# Mutating a minibinder against a phosphotyrosine phosphatase domain

The target is a phosphotyrosine protein phosphatase I domain-containing protein from Syntrophomonadaceae.

Target sequence: MKILLVCTGNTCRSPMAAAMLSKILQDKGADFEQYHIVSAGLAAGSGWPASPGAVYAMQLQGLDISGHRSQPLHQDLVEKADIILTMTATQREYMLDKYPDHMRKIDTLAGMAGEIGRDILDPFGMDAVKYVESASEIKRLMIRVADKLISRLDEQ

Starting binder sequence: QELLDFFRETLKGFSLEQIQWYIVEFFIMIDPENIGAKFDKNKKELLIFDEDGEIIEIYYADDIKSKEEFIKILVEEAGYDEEELKFLLQ

Every structure here is a computed model of binder and target, and every outcome is a prediction drawn from those models, not a measurement.

## Round 1: E25P/I28V

Both mutations fall in the binder's second helix, where E25 lies against target P52 and F124, and I28 against target G125. The predicted verdict on E25P/I28V is greatly reduced binding, so the starting design stays.

No reliable bound arrangement emerges. Proline lacks the backbone NH that a helix needs for hydrogen bonding, making it the likelier culprit, although valine is also a mediocre helix former.

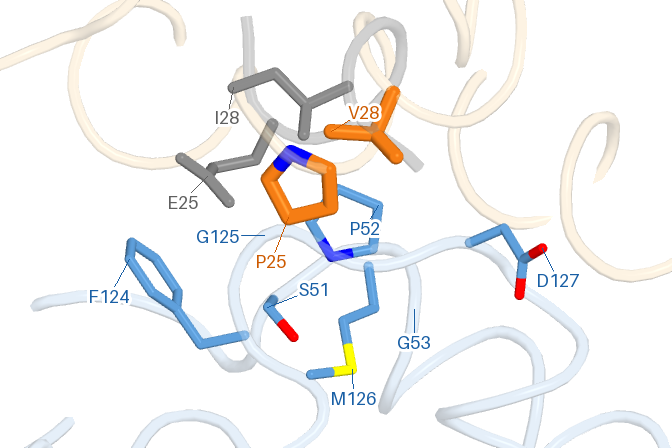
E25P/I28V laid onto the earlier pose near target P52, F124 and G125, with old side chains in gray, new ones in orange and target residues in blue. The close-ups each come from a single predicted structure, whose polar contacts are dashed; the text follows the consensus of the predictions, so the two can differ.

## Round 2: Y22F/I28H

In the same helix, Y22 touches target P52, and I28 touches G125. With Y22F/I28H in place, the target is predicted to be engaged about as well as by the starting design, which is retained.

F22 keeps P52 and adds target V55, while H28 still meets G125. Elsewhere, binder G13 and F14 reach target R69, but binder M29 loses a backbone hydrogen bond to target A128. These gains and losses may cancel.

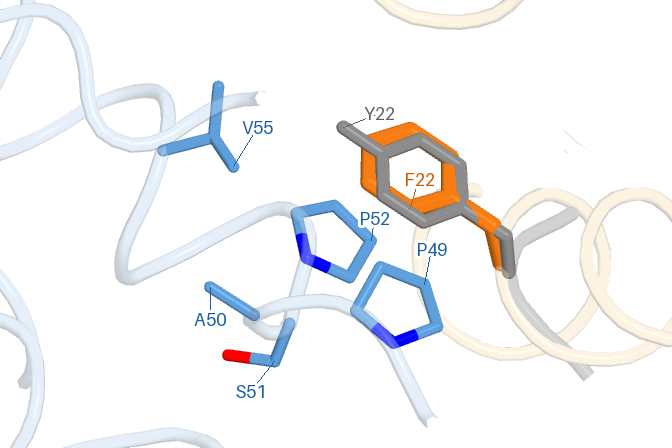
Y22F beside target P49, S51, P52 and V55.

## Round 3: F14L/M29G

Binder F14, in the loop between the first two helices, rests on target P49. M29, in the second helix, contacts target G53 and A128 and makes that backbone hydrogen bond. With F14L/M29G in place, predicted binding is far weaker than for the starting design, and the pair is dropped.

The model finds no convincing complex. Glycine removes a side chain and tends to loosen helices, while leucine gives up a flat ring of the kind that stacks well on proline. Either could matter.

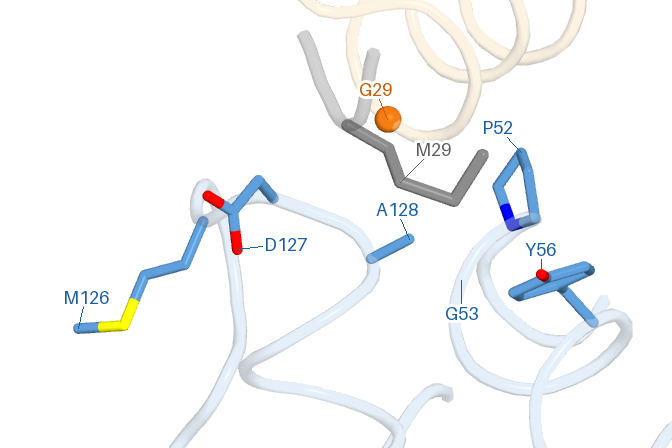
M29G near target G53, D127 and A128.

## Round 4: F14I/Y22F

These mutations replace the binder's F14, on target P49, and Y22, on target P52. For the F14I/Y22F variant, the predicted affinity declines steeply, and neither mutation is kept.

Its placement on the target is uncertain. Y22F was tolerated alongside I28H, so suspicion falls on F14I. Both replacements tried at position 14 are aliphatic, hinting that greasiness alone cannot stand in for the ring.

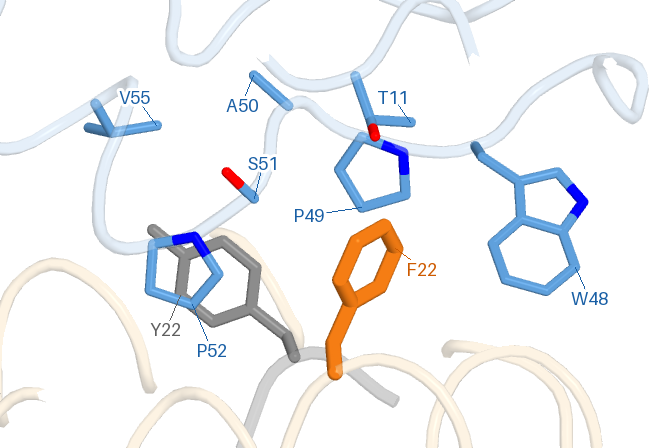
Y22F with target W48, P49, P52 and V55.

## Round 5: W21P/E33S

Binder W21, in the second helix, spreads across target T11, W48, P49, A50 and S51. E33, in the following loop, has no lasting contact. Mutant W21P/E33S shows sharply diminished binding in the prediction and is discarded.

No dependable pose is found. Proline probably does double damage, removing a broad contact surface and disturbing the helix that carries much of the interface.

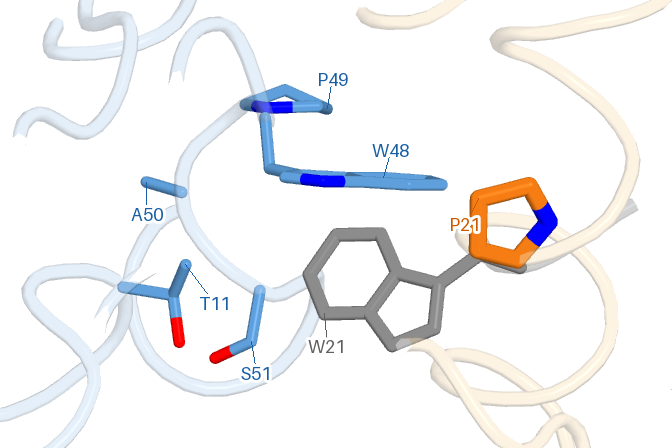
W21P laid onto the earlier pose, facing target T11, W48, P49, A50 and S51.

## Round 6: Q18Y/E25Y

In the binder's second helix, Q18 hydrogen bonds to the backbone of target G47 and touches P49, while E25 meets P52 and F124. Relative to the starting design, Q18Y/E25Y is predicted to strongly disfavor complex formation, so it is set aside.

The binder has no well-defined position on the target. Tyrosine cannot easily mimic the glutamine's hydrogen bond, and two bulky rings may crowd this face of the helix.

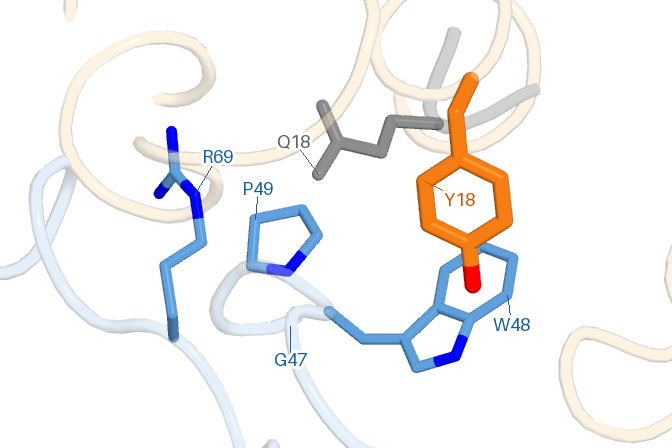
Q18Y laid onto the earlier pose near target G47, W48, P49 and R69.

## Round 7: P32N/K41R

Both positions are in binder loops, with P32 against target M126 and D127, and K41 against target W48. The computed verdict on P32N/K41R is much reduced binding, and the starting design stands.

The modelled complex is too uncertain to read contacts from. Asparagine may relax a loop that proline holds in shape, but the arginine's share cannot be separated out.

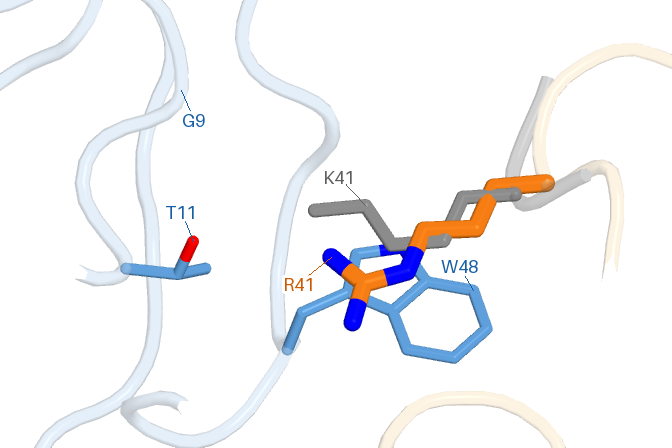
K41R laid onto the earlier pose near target G9, T11 and W48.

## Round 8: Q18Y/W21I

This round changes binder Q18, which contacts target G47 and P49, and W21, which covers T11 and the stretch from W48 to S51. With Q18Y/W21I in place, the target is predicted to be engaged far worse than by the starting design, so the pair is rejected.

Y18 touches W48 and P49 but loses the hydrogen bond, and I21 reaches only W48. Binder K41 picks up target F124, evidently without compensating. Isoleucine seems too small to replace the tryptophan, although the lost hydrogen bond may also contribute.

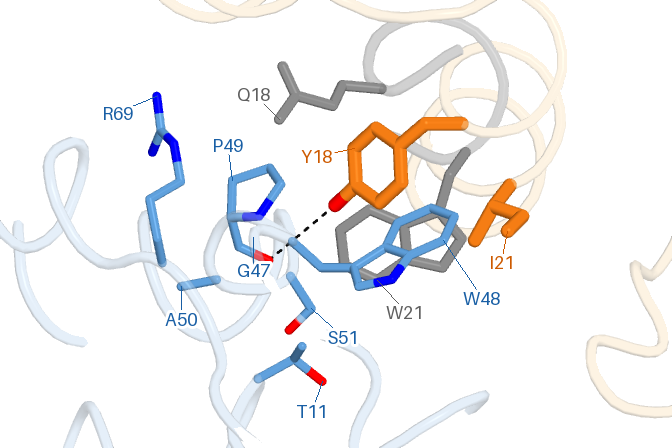
Q18Y/W21I among target T11, G47, W48, P49, A50 and S51.

## Round 9: E25L/K41Y

Binder E25 contacts target P52 and F124, and K41 lies along target W48. With E25L/K41Y in place, binding is expected to be much weaker than for the starting design, which remains the best design so far.

No trustworthy pose explains the result. Both mutations trade a long, flexible, charged side chain for a more hydrophobic one, so a nonpolar neighbor on the target does not guarantee that such a swap helps.

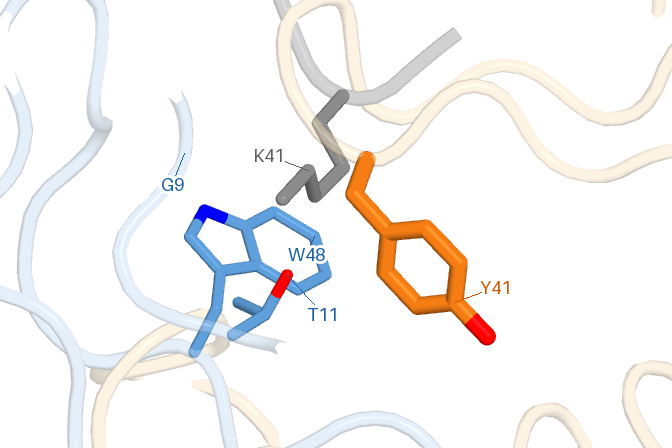
K41Y laid onto the earlier pose beside target G9, T11 and W48.

## Round 10: L3I/T10V

In the binder's first helix, L3 touches target Y56, and T10 only grazes target S66. For the L3I/T10V variant, the predicted affinity improves, and it becomes the best design so far.

I3 retains Y56, while V10 now sits against S66. Valine has nearly the shape of threonine, with a methyl replacing the hydroxyl, so it may fit closely without the cost of burying a polar group. The isoleucine could contribute too.

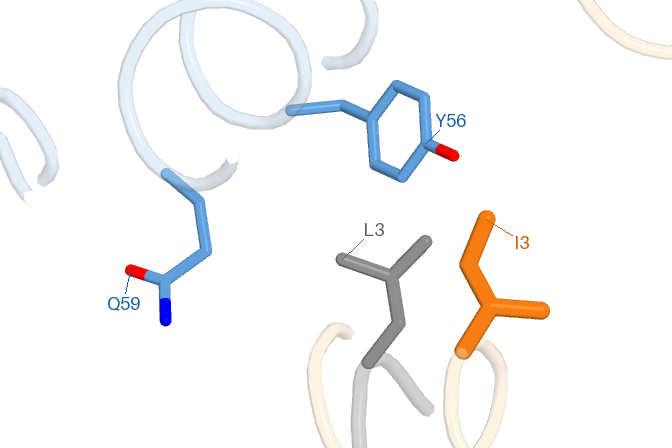
L3I next to target Y56 and Q59.

## Round 11: F7L/K41R

Binder F7, in the first helix, now contacts target P52 and Y56, and K41 still meets W48. Mutant F7L/K41R has diminished predicted binding compared with the best design so far and is not carried forward.

L7 merely brushes P52 and loses Y56. R41 keeps W48 and adds a hydrogen bond to target T11. The thinner hydrophobic contact plausibly outweighs that bond, though arginine may have costs of its own.

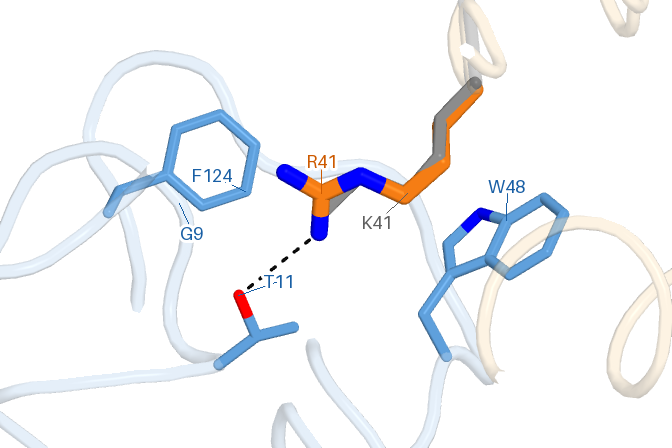
K41R with target G9, T11, W48 and F124.

## Round 12: F7K/P32S

Binder F7 leans on target P52 and Y56, and P32 on target M126 and D127. Relative to the best design so far, F7K/P32S seems in the model to heavily disfavor complex formation, and it is dropped.

The binder finds no convincing placement. Lysine brings a charge to a nonpolar patch, and serine, like asparagine earlier, lacks proline's rigidity. Both changes could hurt.

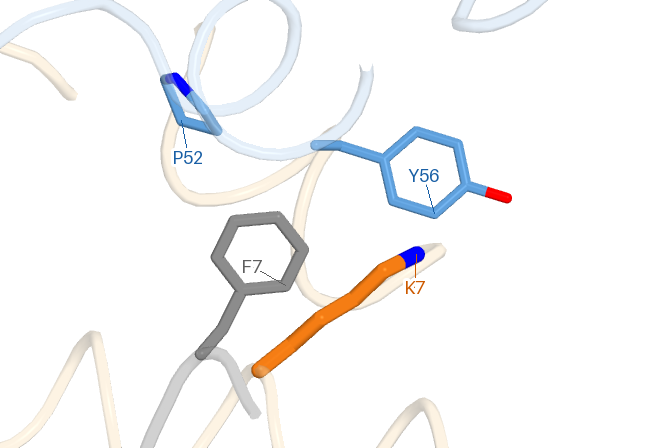
F7K laid onto the earlier pose near target P52 and Y56.

## Round 13: Q18Y/E25L

Binder Q18 hydrogen bonds to target G47 and touches W48 and P49, while E25 meets P52 and F124. The predicted verdict on Q18Y/E25L is severely reduced binding, so the L3I/T10V design stays.

The pose is unreliable. Each mutation has already appeared in variants that fared badly, always with a partner. That suggests both positions prefer slender polar side chains, without showing which matters more.

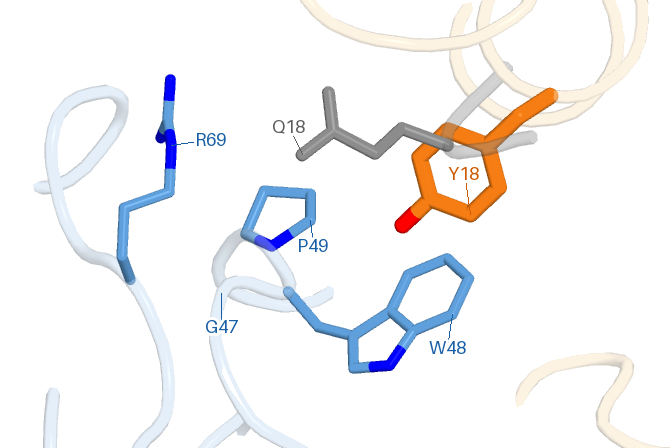
Q18Y near target G47, W48, P49 and R69.

## Round 14: E2P/E17L

Binder E2, at the start of the first helix, makes no persistent target contact. E17, in the second helix, touches target W48. With E2P/E17L in place, the target is predicted to be engaged better than by the best design so far, and both mutations join L3I/T10V.

L17 still meets W48, offering its ring a nonpolar partner in place of a carboxylate. P2 stays off the target but may steady the helix, since proline suits a first turn far better than the middle. The contacts alone do not show which mutation helps.

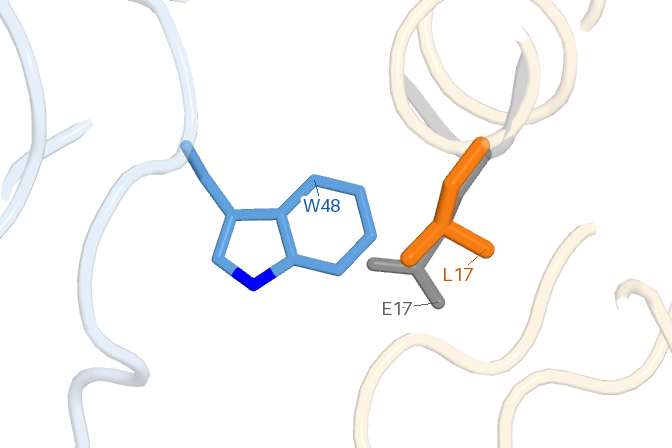
E17L against target W48.

## Round 15: F26M/M29L

In the binder's second helix, F26 touches target P52, and M29 now contacts P52, G53 and A128. With F26M/M29L in place, modelled binding is far weaker than for the best design so far, and neither is adopted.

M26 keeps P52, and L29 retains methionine's partners while adding target D127 and Y131. However, binder F7 loses target Y56, and binder Y22 loses target S51. The new shapes may shift the helices slightly, so extra contacts at one position need not mean a better overall fit.

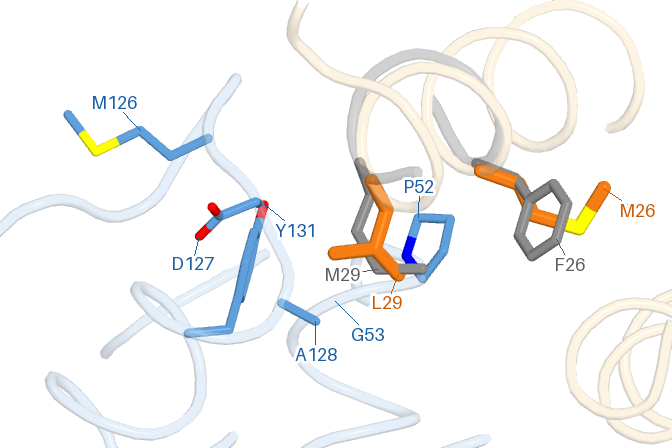
F26M/M29L around target P52, G53, D127, A128 and Y131.

## Round 16: Q18E/Y22F

Binder Q18 hydrogen bonds to target G47 and touches P49, while Y22 now lies against P49, S51 and P52. For the Q18E/Y22F variant, the computed affinity improves, making it the best design so far.

E18 keeps P49 and exchanges the hydrogen bond for a salt bridge with target R69. F22 settles against target P52 and V55. The gain comes even though binder F7 loses V55 and Y56, and binder M29 loses P52. Since Y22F with I28H was roughly neutral, the charge pairing is the likelier reason, though neither mutation is tested alone.

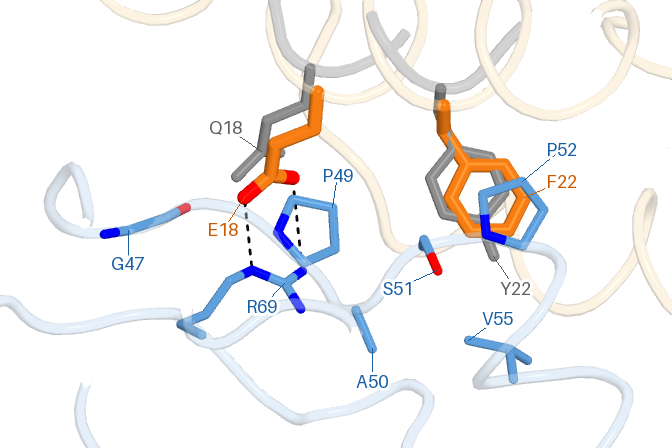
Q18E/Y22F with target G47, P49, P52, V55 and R69.

## Round 17: F14Y/K41Y

These loop mutations replace binder F14, now touching target P49 and R69, and K41, on target W48. Mutant F14Y/K41Y shows greatly diminished binding in the model and is discarded.

No clear bound pose results. Y14 keeps the ring, but its hydroxyl may lack room or a partner. K41Y also appeared in round 9 and could be responsible instead.

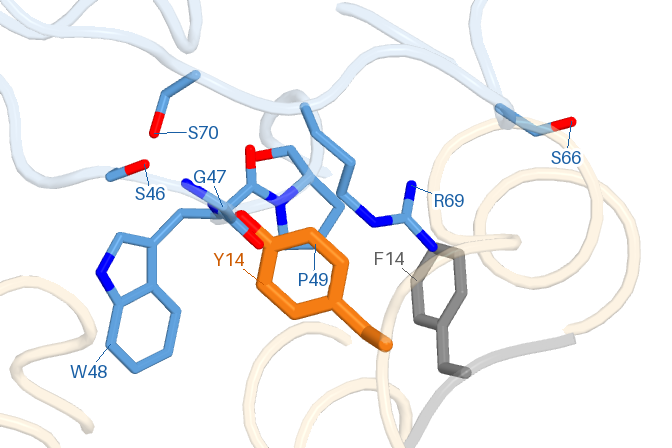
F14Y laid onto the earlier pose near target P49, S66 and R69.

## Round 18: G13K/W21P

Binder G13, at the end of the first helix, lightly contacts target R69, and W21 still spans T11 and W48 through S51. Relative to the best design so far, G13K/W21P is predicted to strongly disfavor complex formation, and it is not kept.

As in round 5, a variant with proline at position 21 yields no credible complex. Lysine may add repulsion near R69, or strain where glycine lets the backbone turn.

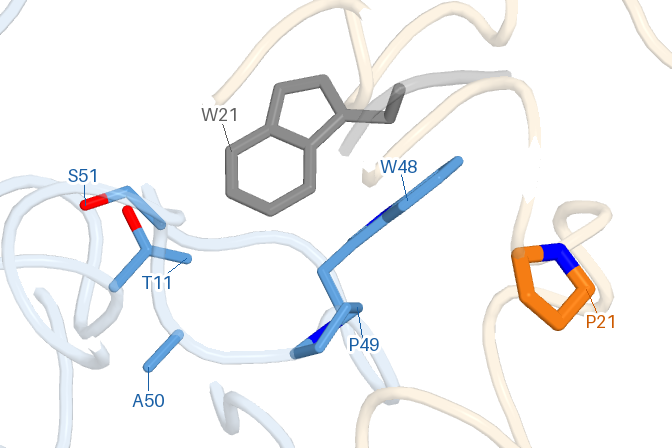
W21P laid onto the earlier pose by target T11, W48, P49, A50 and S51.

## What this target wants from a binder

The overall best design comes from round 16 and carries E2P/L3I/T10V/E17L/Q18E/Y22F. It is predicted to bind far better than the starting design, with a confidently modelled interface.

Final binder sequence: QPILDFFREVLKGFSLLEIQWFIVEFFIMIDPENIGAKFDKNKKELLIFDEDGEIIEIYYADDIKSKEEFIKILVEEAGYDEEELKFLLQ

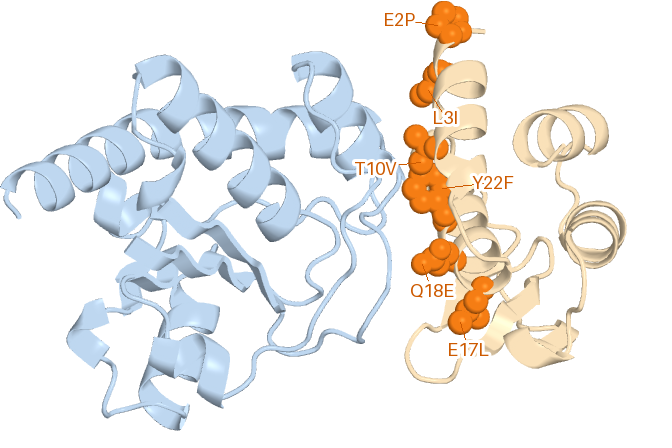
The final complex, with the target in pale blue, the binder in pale orange and the mutated side chains as orange spheres.

The predictions favor broad aromatic cover of the target's W48 to V55 stretch. Binder W21 spans the loop and reaches T11, F14 rests on P49, and F7, F22 and F26 gather around P52. Around these, the favored design uses aliphatic side chains, with I3 on target Y56, V10 on S66 and L17 on W48. Binder F6 covers target V55 and Q59, and binder F39 and K41 also meet W48.

Charge is favored where it has a partner, as with binder E18 and target R69. Along the target's F124 to A128 stretch, the predictions support keeping binder E25, M29 and P32, while position 28 appears to tolerate histidine as well as isoleucine.

The predictions argue against proline or glycine within the second helix, smaller or charged replacements for the interface aromatics, tyrosine at binder positions 18, 25 or 41, and leucine at 25. Because every mutation was tried in a pair, these position-by-position preferences remain inferences.